# Exploring a nanobody's interface with barstar

The target is barstar, the barnase inhibitor, from Micrococcaceae.

Target sequence: MRFVEARDVEAEIEAQCDEAQESGKLPLPVYPEPTKDDLMRAFARRLSFPSYFGRNLDAFADAMRDFTYAMTGPSTIILGEHEDMQGTDTMAAVEEILAETEDQASSVFPLEVVVVRAPRA

Starting nanobody, numbered sequentially: QVQLVESGGGLVQAGGSLRLSCAASGSLSGILVMGWYRQAPGKQRELVAAISSSGTTGYADSVKGRFTISRDNAKNTVYLQMNSLKPGDTAVYYCNLALTRDGARVNYWGQGTQVTVSS

Structure prediction before any mutation:
């Protein structure tokens, strides 16, 4: 899982999407508002989670595993980390789940995760 | 409203061959990928082989050169030809179908078929 620091997070998300596309990967940008609920909804929309998705971390881990079963080609998730979420337990848990999903994804349809965040201080 | 019916599992000696079949029926619009997964006792379910709606195939490293996935679109059936079987291939094999329904990705699974490879 890669971390990219950028002063303009939205612009860097677009650049990472362009890089993924140029490499033959499906870009999946996620840039939520800074609450756990908003984060879960943003993933559900971008990755097309089923309507029964519970918006909690256990449900998120299960939904990410199910997403890997439905992949049709190499993909890159580009997560914009809102400044208000930096260093939170929620963001740490989400990033841990994403790293595990990236490691468990099949080499047939590999998954890359890129986290974009503003520099600290 | 999707049904997957697996067949072709059984007991075979090492070095032998089996052919698994998975027939899909029901509401099949929006198919993304069909595949075979396997799960040995105490292990996580792992991808064995997949075929996308565009016909792109892929295989786990442990089965490359021995297993072949194919699809008959007219019958909505996917096959797994398993040659040069090893005791380590012993598992329950599950058919998977992923499709888009109402803007969401949905997975369907077969009941599983046992493959046992004796040494």
């Amino acid at each position: 899982m890669r971390f990219v620091e950028a002063r303009d997070v939205e612009a860097e998300i677009e650049a990472q999407c362009d890089e993924a596309q140029e490499s033959g990967k499906l870009p999946l940008p996620v840039y939520p508002e800074p609450t756990k609920d908003d984060l879960m909804r943003a993933f559900a929309r971008r990755l097309s989670f089923p309507s029964y998705f519970g918006r909690n971390l256990d449900a998120f881990a299960d939904a990410m595993r199910d997403f890997t079963y439905a992949m049709t080609g190499p993909s890159t998730i580009i997560l914009g980390e809102h400044e208000d979420m930096q260093g939170t337990d929620t963001m740490a848990a989400v990033e841990e789940i994403l790293a595990e999903t990236e490691d468990q994804a099949s080499s047939v349809f590999p998954l890359e995760v890129v986290v974009v965040r503003a520099p600290r201080a | 409203q999707v049904q997957l019916v697996e067949s072709g599992g059984g007991l075979v000696q090492a070095g032998g061959s089996l052919r698994l079949s998975c027939a899909a029926s029901g509401s099949l619009s929006g198919i993304l990928v069909m595949g075979w997964y396997r799960q040995a006792p105490g292990k996580q379910r792992e991808l064995v082989a997949a075929i996308s709606s565009s016909g792109t195939t892929g295989y786990a490293d442990s089965v490359k050169g021995r297993f072949t996935i194919s699809r008959d679109n007219a019958k909505n059936t996917v096959y797994l030809q398993m040659n040069s079987l090893k005791p380590g291939d012993t598992a329950v094999y599950y058919c998977n179908l992923a499709l888009t329904r109402d803007g969401a990705r949905v997975n369907y699974w077969g009941q599983g078929t046992q493959v046992t490879v004796s040494s």

All structures and binding outcomes here are computational predictions, not measurements.

## CDR3 beside barstar's Ser48

The first swap was A104G, at a CDR3 alanine that only grazed the target's Ser48, Phe49 and Pro50. Predicted affinity rose, and the variant became the template. Glycine touched those residues just as lightly, while the binder's Asn107 gained contact with barstar's Tyr69. A more flexible backbone may have helped the loop settle.

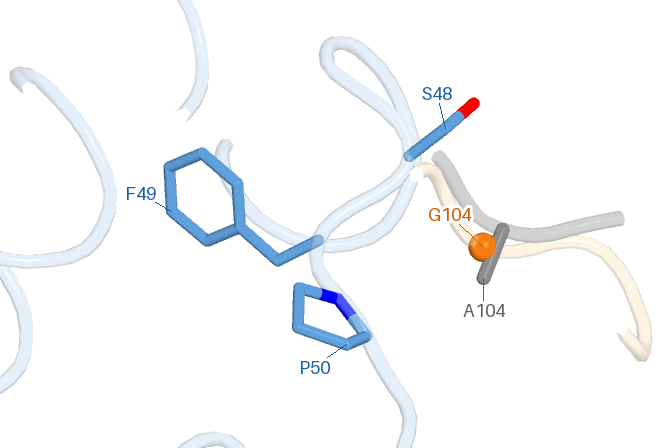
A104G beside barstar's Ser48, Phe49 and Pro50, with the old side chain gray, the new one orange and target residues blue. Here and below, any dashes link polar atoms that lie close in one sampled model; the discussion ignores those that don't recur across predictions.

R105T replaced an arginine that lay against the target's Ser48 and Ala70 and shared a backbone-to-backbone hydrogen bond with Ser48. The predicted effect was strongly negative. No reliable binding arrangement emerged, perhaps because threonine is too short to span this surface.

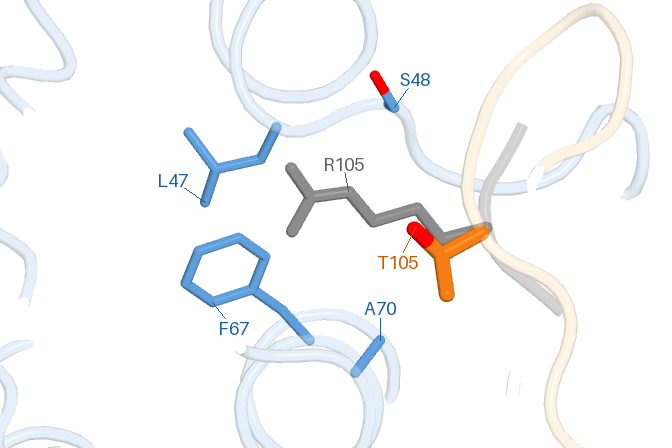
R105T laid onto the template's pose, near barstar's Ser48, Phe67 and Ala70.

R105I put a hydrophobic side chain at the same Ser48 and Ala70 contact. Predicted affinity fell. Isoleucine kept the backbone bond and both packing partners, so the contacts don't explain the drop. Arginine's reach or charge may matter.

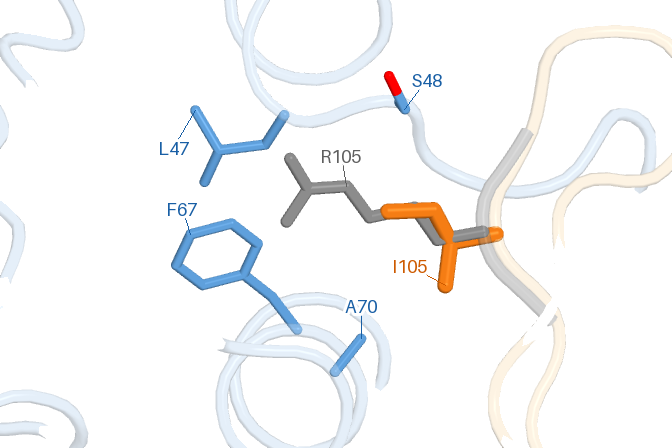
R105I with barstar's Ser48, Phe67 and Ala70.

## CDR1 and CDR2 around barstar's Thr72

In CDR1, V33K replaced a valine resting on the target's Ala70. The predicted effect was positive, and this became the template. Lysine hydrogen-bonded to the backbone of barstar's Tyr69 and lay against Ala70, Met71, Thr72 and Phe109. The binder's Tyr37 and Arg105 gained bonds to the target backbone at Tyr69 and Ala70, respectively. A helix ends here, and lysine's positive tip probably suits the carbonyl oxygens that helix ends leave exposed.

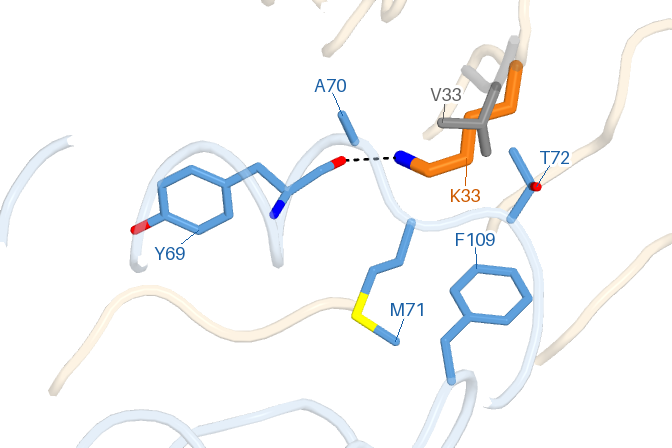
V33K with barstar's Tyr69, Ala70, Met71, Thr72 and Phe109.

L32Q and S52I came together. Leu32 brushed the target's Ala70 and Thr72, while Ser52 in CDR2 had no consistent partner. Predicted affinity held about level, so the template stayed. Ile52 reached barstar's Thr72, but the binder's Lys33 lost its packing against Ala70, Met71 and Thr72, possibly cancelling any gain.

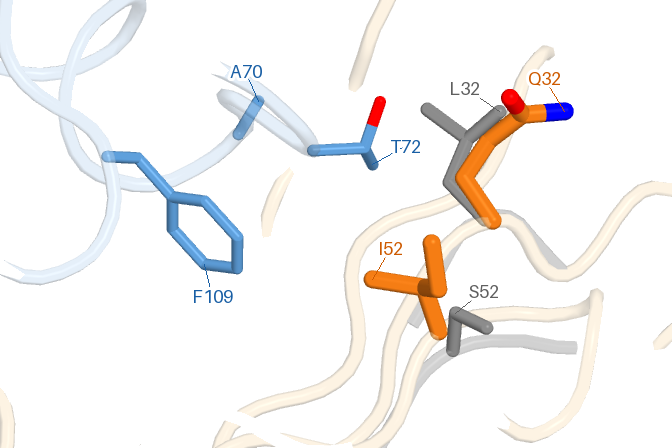
L32Q and S52I near barstar's Ala70, Thr72 and Phe109.

Another pair, K33R and L99R, changed the lysine bonded to barstar's Tyr69 and a CDR3 leucine with no lasting target contact. Predicted affinity fell sharply. Arg33 bonded to the target backbone at Tyr69 and Met71, and Arg99 found no steady partner, but the binder's Tyr37 and Arg105 lost their bonds to Tyr69 and Ala70. Either swap could have disturbed that network.

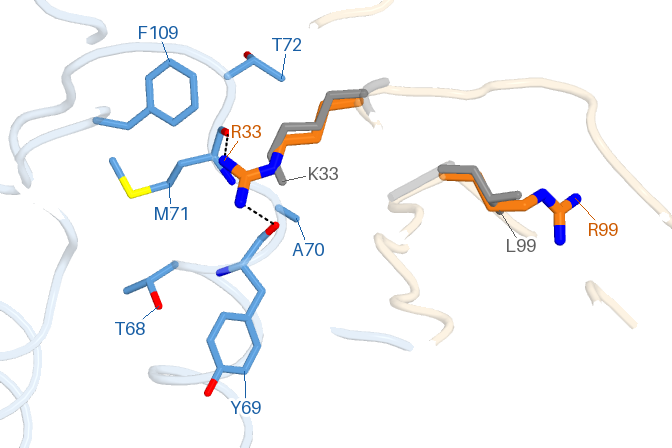
K33R and L99R, with barstar's Thr68 through Thr72 and Phe109.

A98G and N107R altered two CDR3 contacts: Ala98 sat on the target's Ala70, and Asn107 bonded to the backbone of Asp66 while touching Tyr69. The pair had a large negative predicted effect. The pose shifted, Gly98 lost Ala70, and Arg107 kept only the Tyr69 contact. The binder's Tyr37 also let go of Tyr69. Both original side chains may help seat the nanobody, though their roles weren't separated.

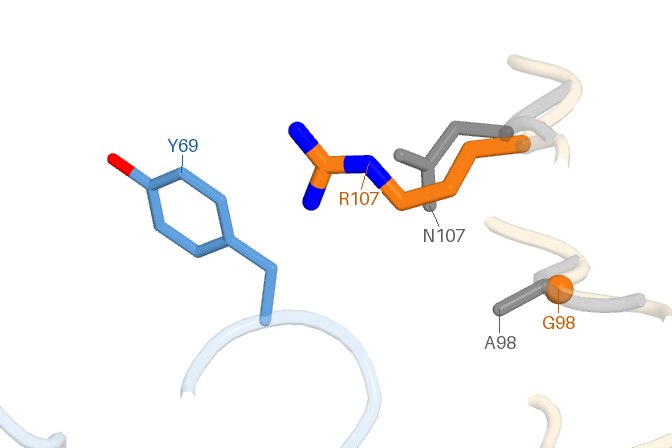
N107R and A98G with barstar's Tyr69, the old binder laid onto the new pose.

S52I returned alongside Y59I, changing the unengaged serine and a CDR2 tyrosine that skimmed the target's Val108. Predicted affinity rose, and both swaps entered the template. Ile52 nestled against barstar's Thr72 and Phe109, while Ile59 remained peripheral. The new hydrophobic packing was the likelier cause.

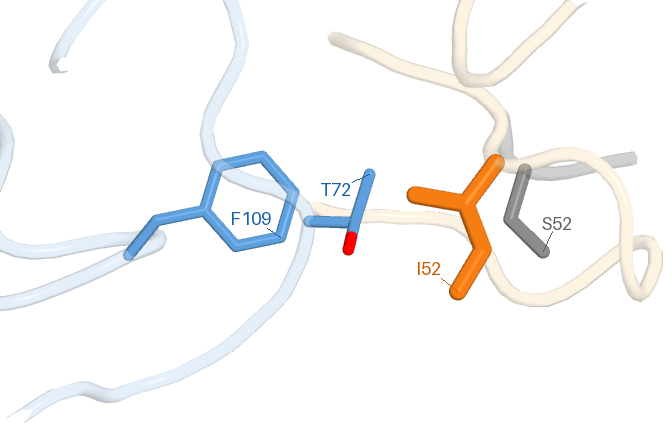
S52I with barstar's Thr72 and Phe109.

## The flanks: barstar's Asp66 and Val108

N107W replaced the asparagine that bonded to the target's Asp66 backbone and touched Tyr69. The predicted effect was strongly negative. Tryptophan leaned on barstar's Pro50 and Asp66 without that bond, and the binder's Tyr37 lost its own bond to Tyr69. A compact hydrogen-bond donor seems to fit here better than a bulky group.

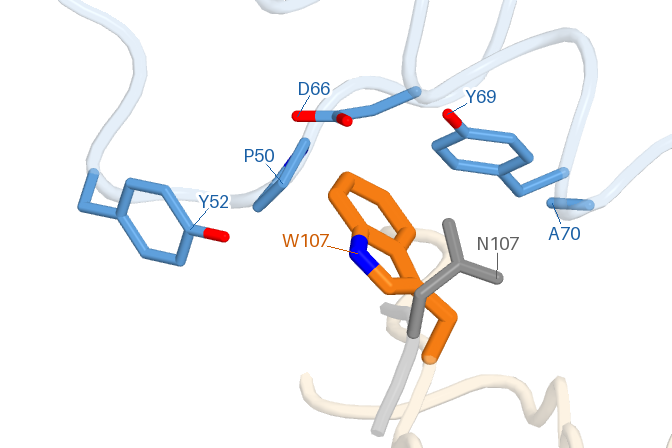
N107W among barstar's Pro50, Tyr52, Asp66, Tyr69 and Ala70.

I52L changed the branching of the side chain lying on the target's Thr72 and Phe109. Predicted affinity barely moved, and Ile52 stayed. Leucine kept both contacts, suggesting that either hydrophobic shape fits.

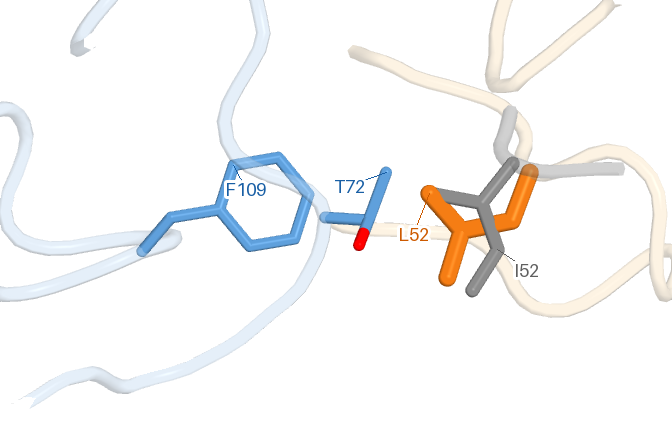
I52L with barstar's Thr72 and Phe109.

I59Y restored tyrosine where isoleucine grazed the target's Val108. The predicted effect was neutral, and the template kept Ile59. Tyrosine's contact was equally faint, pointing to S52I as the source of the earlier pair's gain.

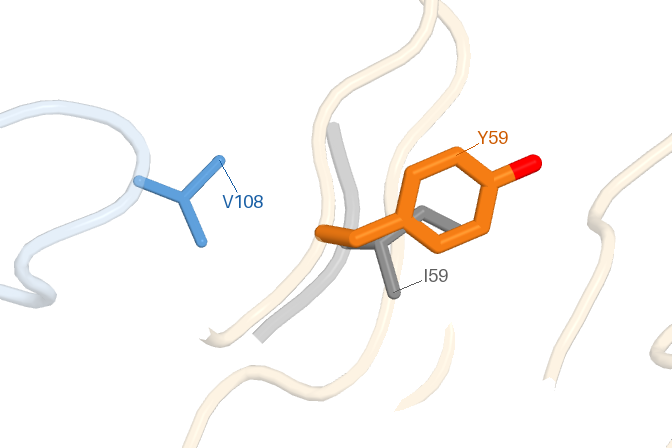
I59Y beside barstar's Val108.

G58F and G103P replaced two glycines, one in CDR2 brushing the target's Val108 and one in CDR3 brushing Ser48. Predicted affinity fell steeply. The model could not place this variant with confidence. Phenylalanine's bulk, proline's rigid backbone or both may have interfered.

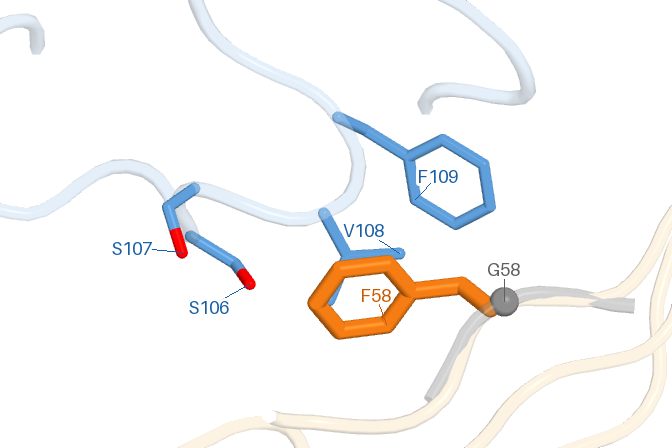
G58F laid onto the template's pose, near barstar's Ser106 through Phe109.

## CDR1 and the CDR3 loop

L32M changed the leucine at the fringe of the target's Ala70 and Thr72. Predicted affinity was essentially unchanged, so Leu32 remained. Methionine made firmer contact with Thr72, but packing at this edge apparently added little.

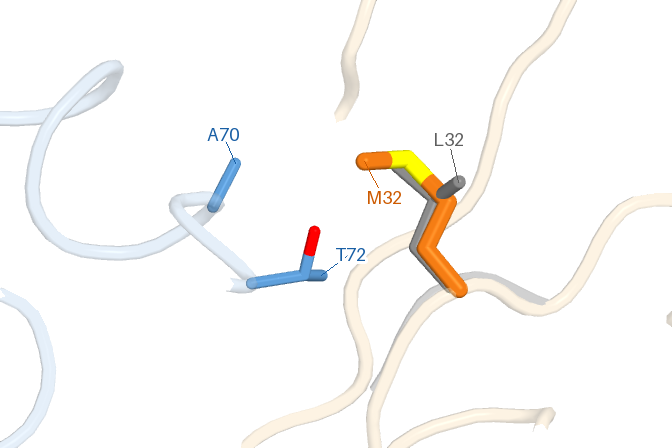
L32M with barstar's Ala70 and Thr72.

I59V and G104Y altered two light contacts, with the target's Val108 and its Ser48 to Pro50 stretch, respectively. The predicted effect was negative. Val59 still only skimmed Val108, whereas Tyr104 pressed against barstar's Pro50 and Ser51. Given glycine's earlier edge over alanine, lost flexibility at 104 is plausible, though neither swap was tested alone.

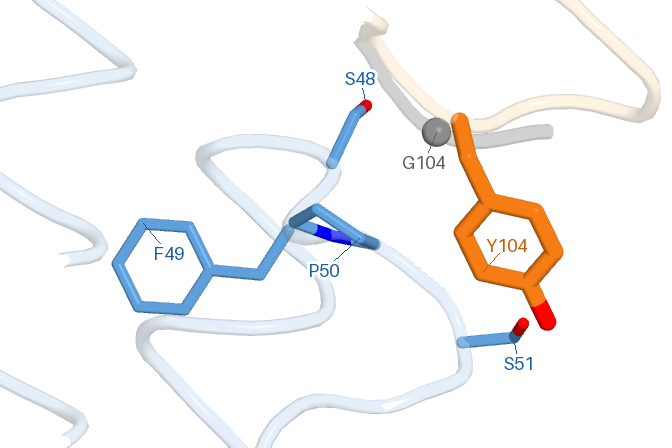
G104Y beside barstar's Ser48, Phe49, Pro50 and Ser51.

K33V was paired with G103H. In this template, Lys33 bonded to the target backbone at Tyr69 and Met71 and touched Thr72 and Phe109, while Gly103 grazed Ser48. Predicted affinity fell a long way. No dependable pose was found. Valine cannot make lysine's bonds, but earlier designs docked with Val33, so His103 may share the blame.

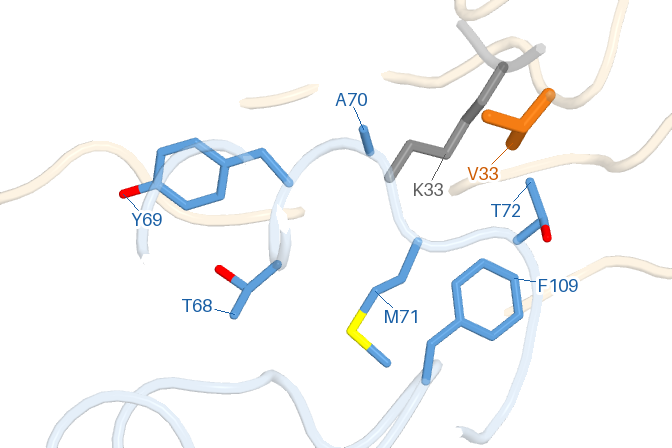
K33V with barstar's Thr68 through Thr72 and Phe109.

## From barstar's Ala70 to Phe109

G58V and R105E changed the glycine near the target's Val108 and the arginine that touched and bonded to Ser48 and Ala70. Their predicted effect was severely negative. The binding arrangement became uncertain. Glutamate might be repelled by barstar's nearby Asp66 and backbone carbonyls, although Val58 could also have contributed.

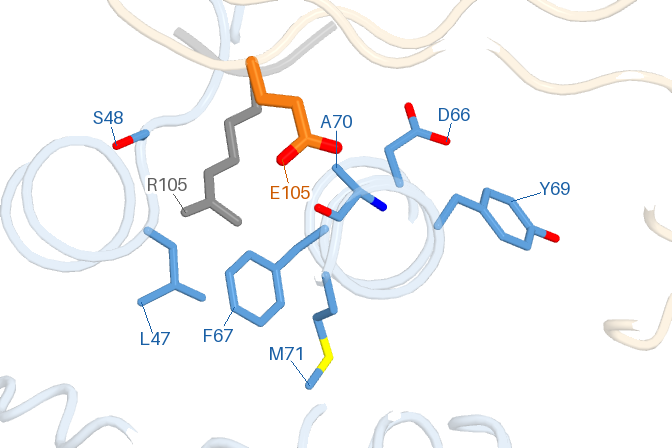
R105E laid onto the template's pose, near barstar's Ser48, Asp66 and Ala70.

G58F was then tried alone at the glycine skimming the target's Val108. Predicted affinity fell. The ring settled on barstar's Val108 and Phe109, while the binder's Ile52 lost Phe109, suggesting that it displaced a useful contact. The steeper fall with G103P implies that proline carried a cost of its own in that pair.

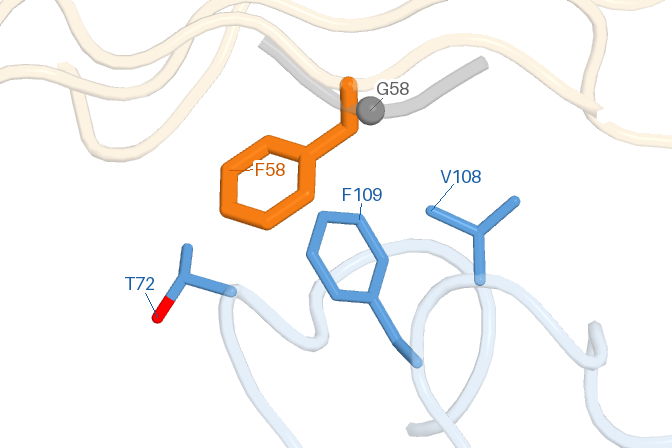
G58F with barstar's Thr72, Val108 and Phe109.

K33W replaced the lysine bonded to the target backbone at Tyr69 and Met71. Predicted affinity fell sharply. No convincing pose remained, probably because a broad, rigid ring cannot reach those carbonyls as a slender lysine does.

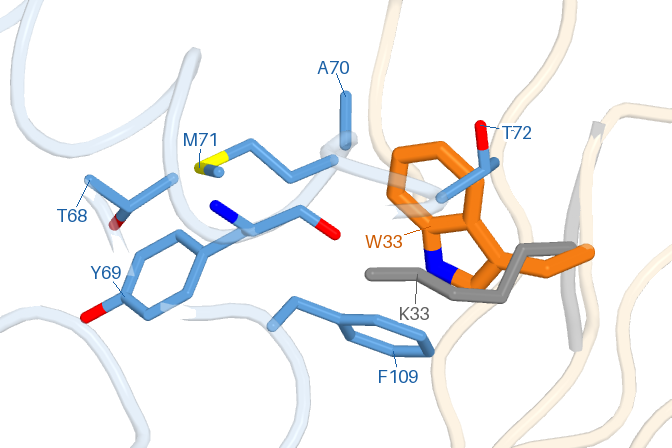
K33W laid onto the template's pose, with barstar's Thr68 through Thr72 and Phe109.

## What barstar wants from a binder

The best design carried V33K, S52I, Y59I and A104G. Its predicted affinity was far above the starting nanobody's, and its interface was modelled with confidence.

Final sequence: QVQLVESGGGLVQAGGSLRLSCAASGSLSGILKMGWYRQAPGKQRELVAAIISSGTTGIADSVKGRFTISRDNAKNTVYLQMNSLKPGDTAVYYCNLALTRDGGRVNYWGQGTQVTVSS

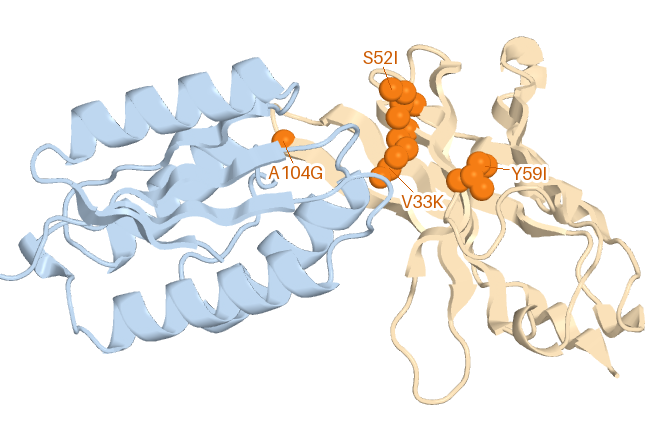
The final complex, with barstar pale blue, the nanobody pale orange and side chains that differ from the start as orange spheres.

The predictions favor hydrogen bonds to barstar's backbone from Asp66 to Met71. On the binder, that means lysine at 33, long and positive arginine at 105, and compact asparagine at 107, supported by the framework's Tyr37. Arg105 also pairs backbones with the target's Ser48, while the binder's Ala98 and Trp109 rest on barstar's Ala70 and Tyr69, respectively.

Beside this network, the models favor a medium hydrophobic side chain at binder position 52, isoleucine or leucine, against the target's Thr72 and Phe109. The binder's Leu47 and Ala50 also cover Phe109. Glycine was preferred at 58 and 104 and looks safest at 103, while 32 and 59 seem more tolerant.

The predictions argue against bulky rings at 33, 58 and 107, shorter side chains at 105, and extra packing that costs an existing hydrogen bond.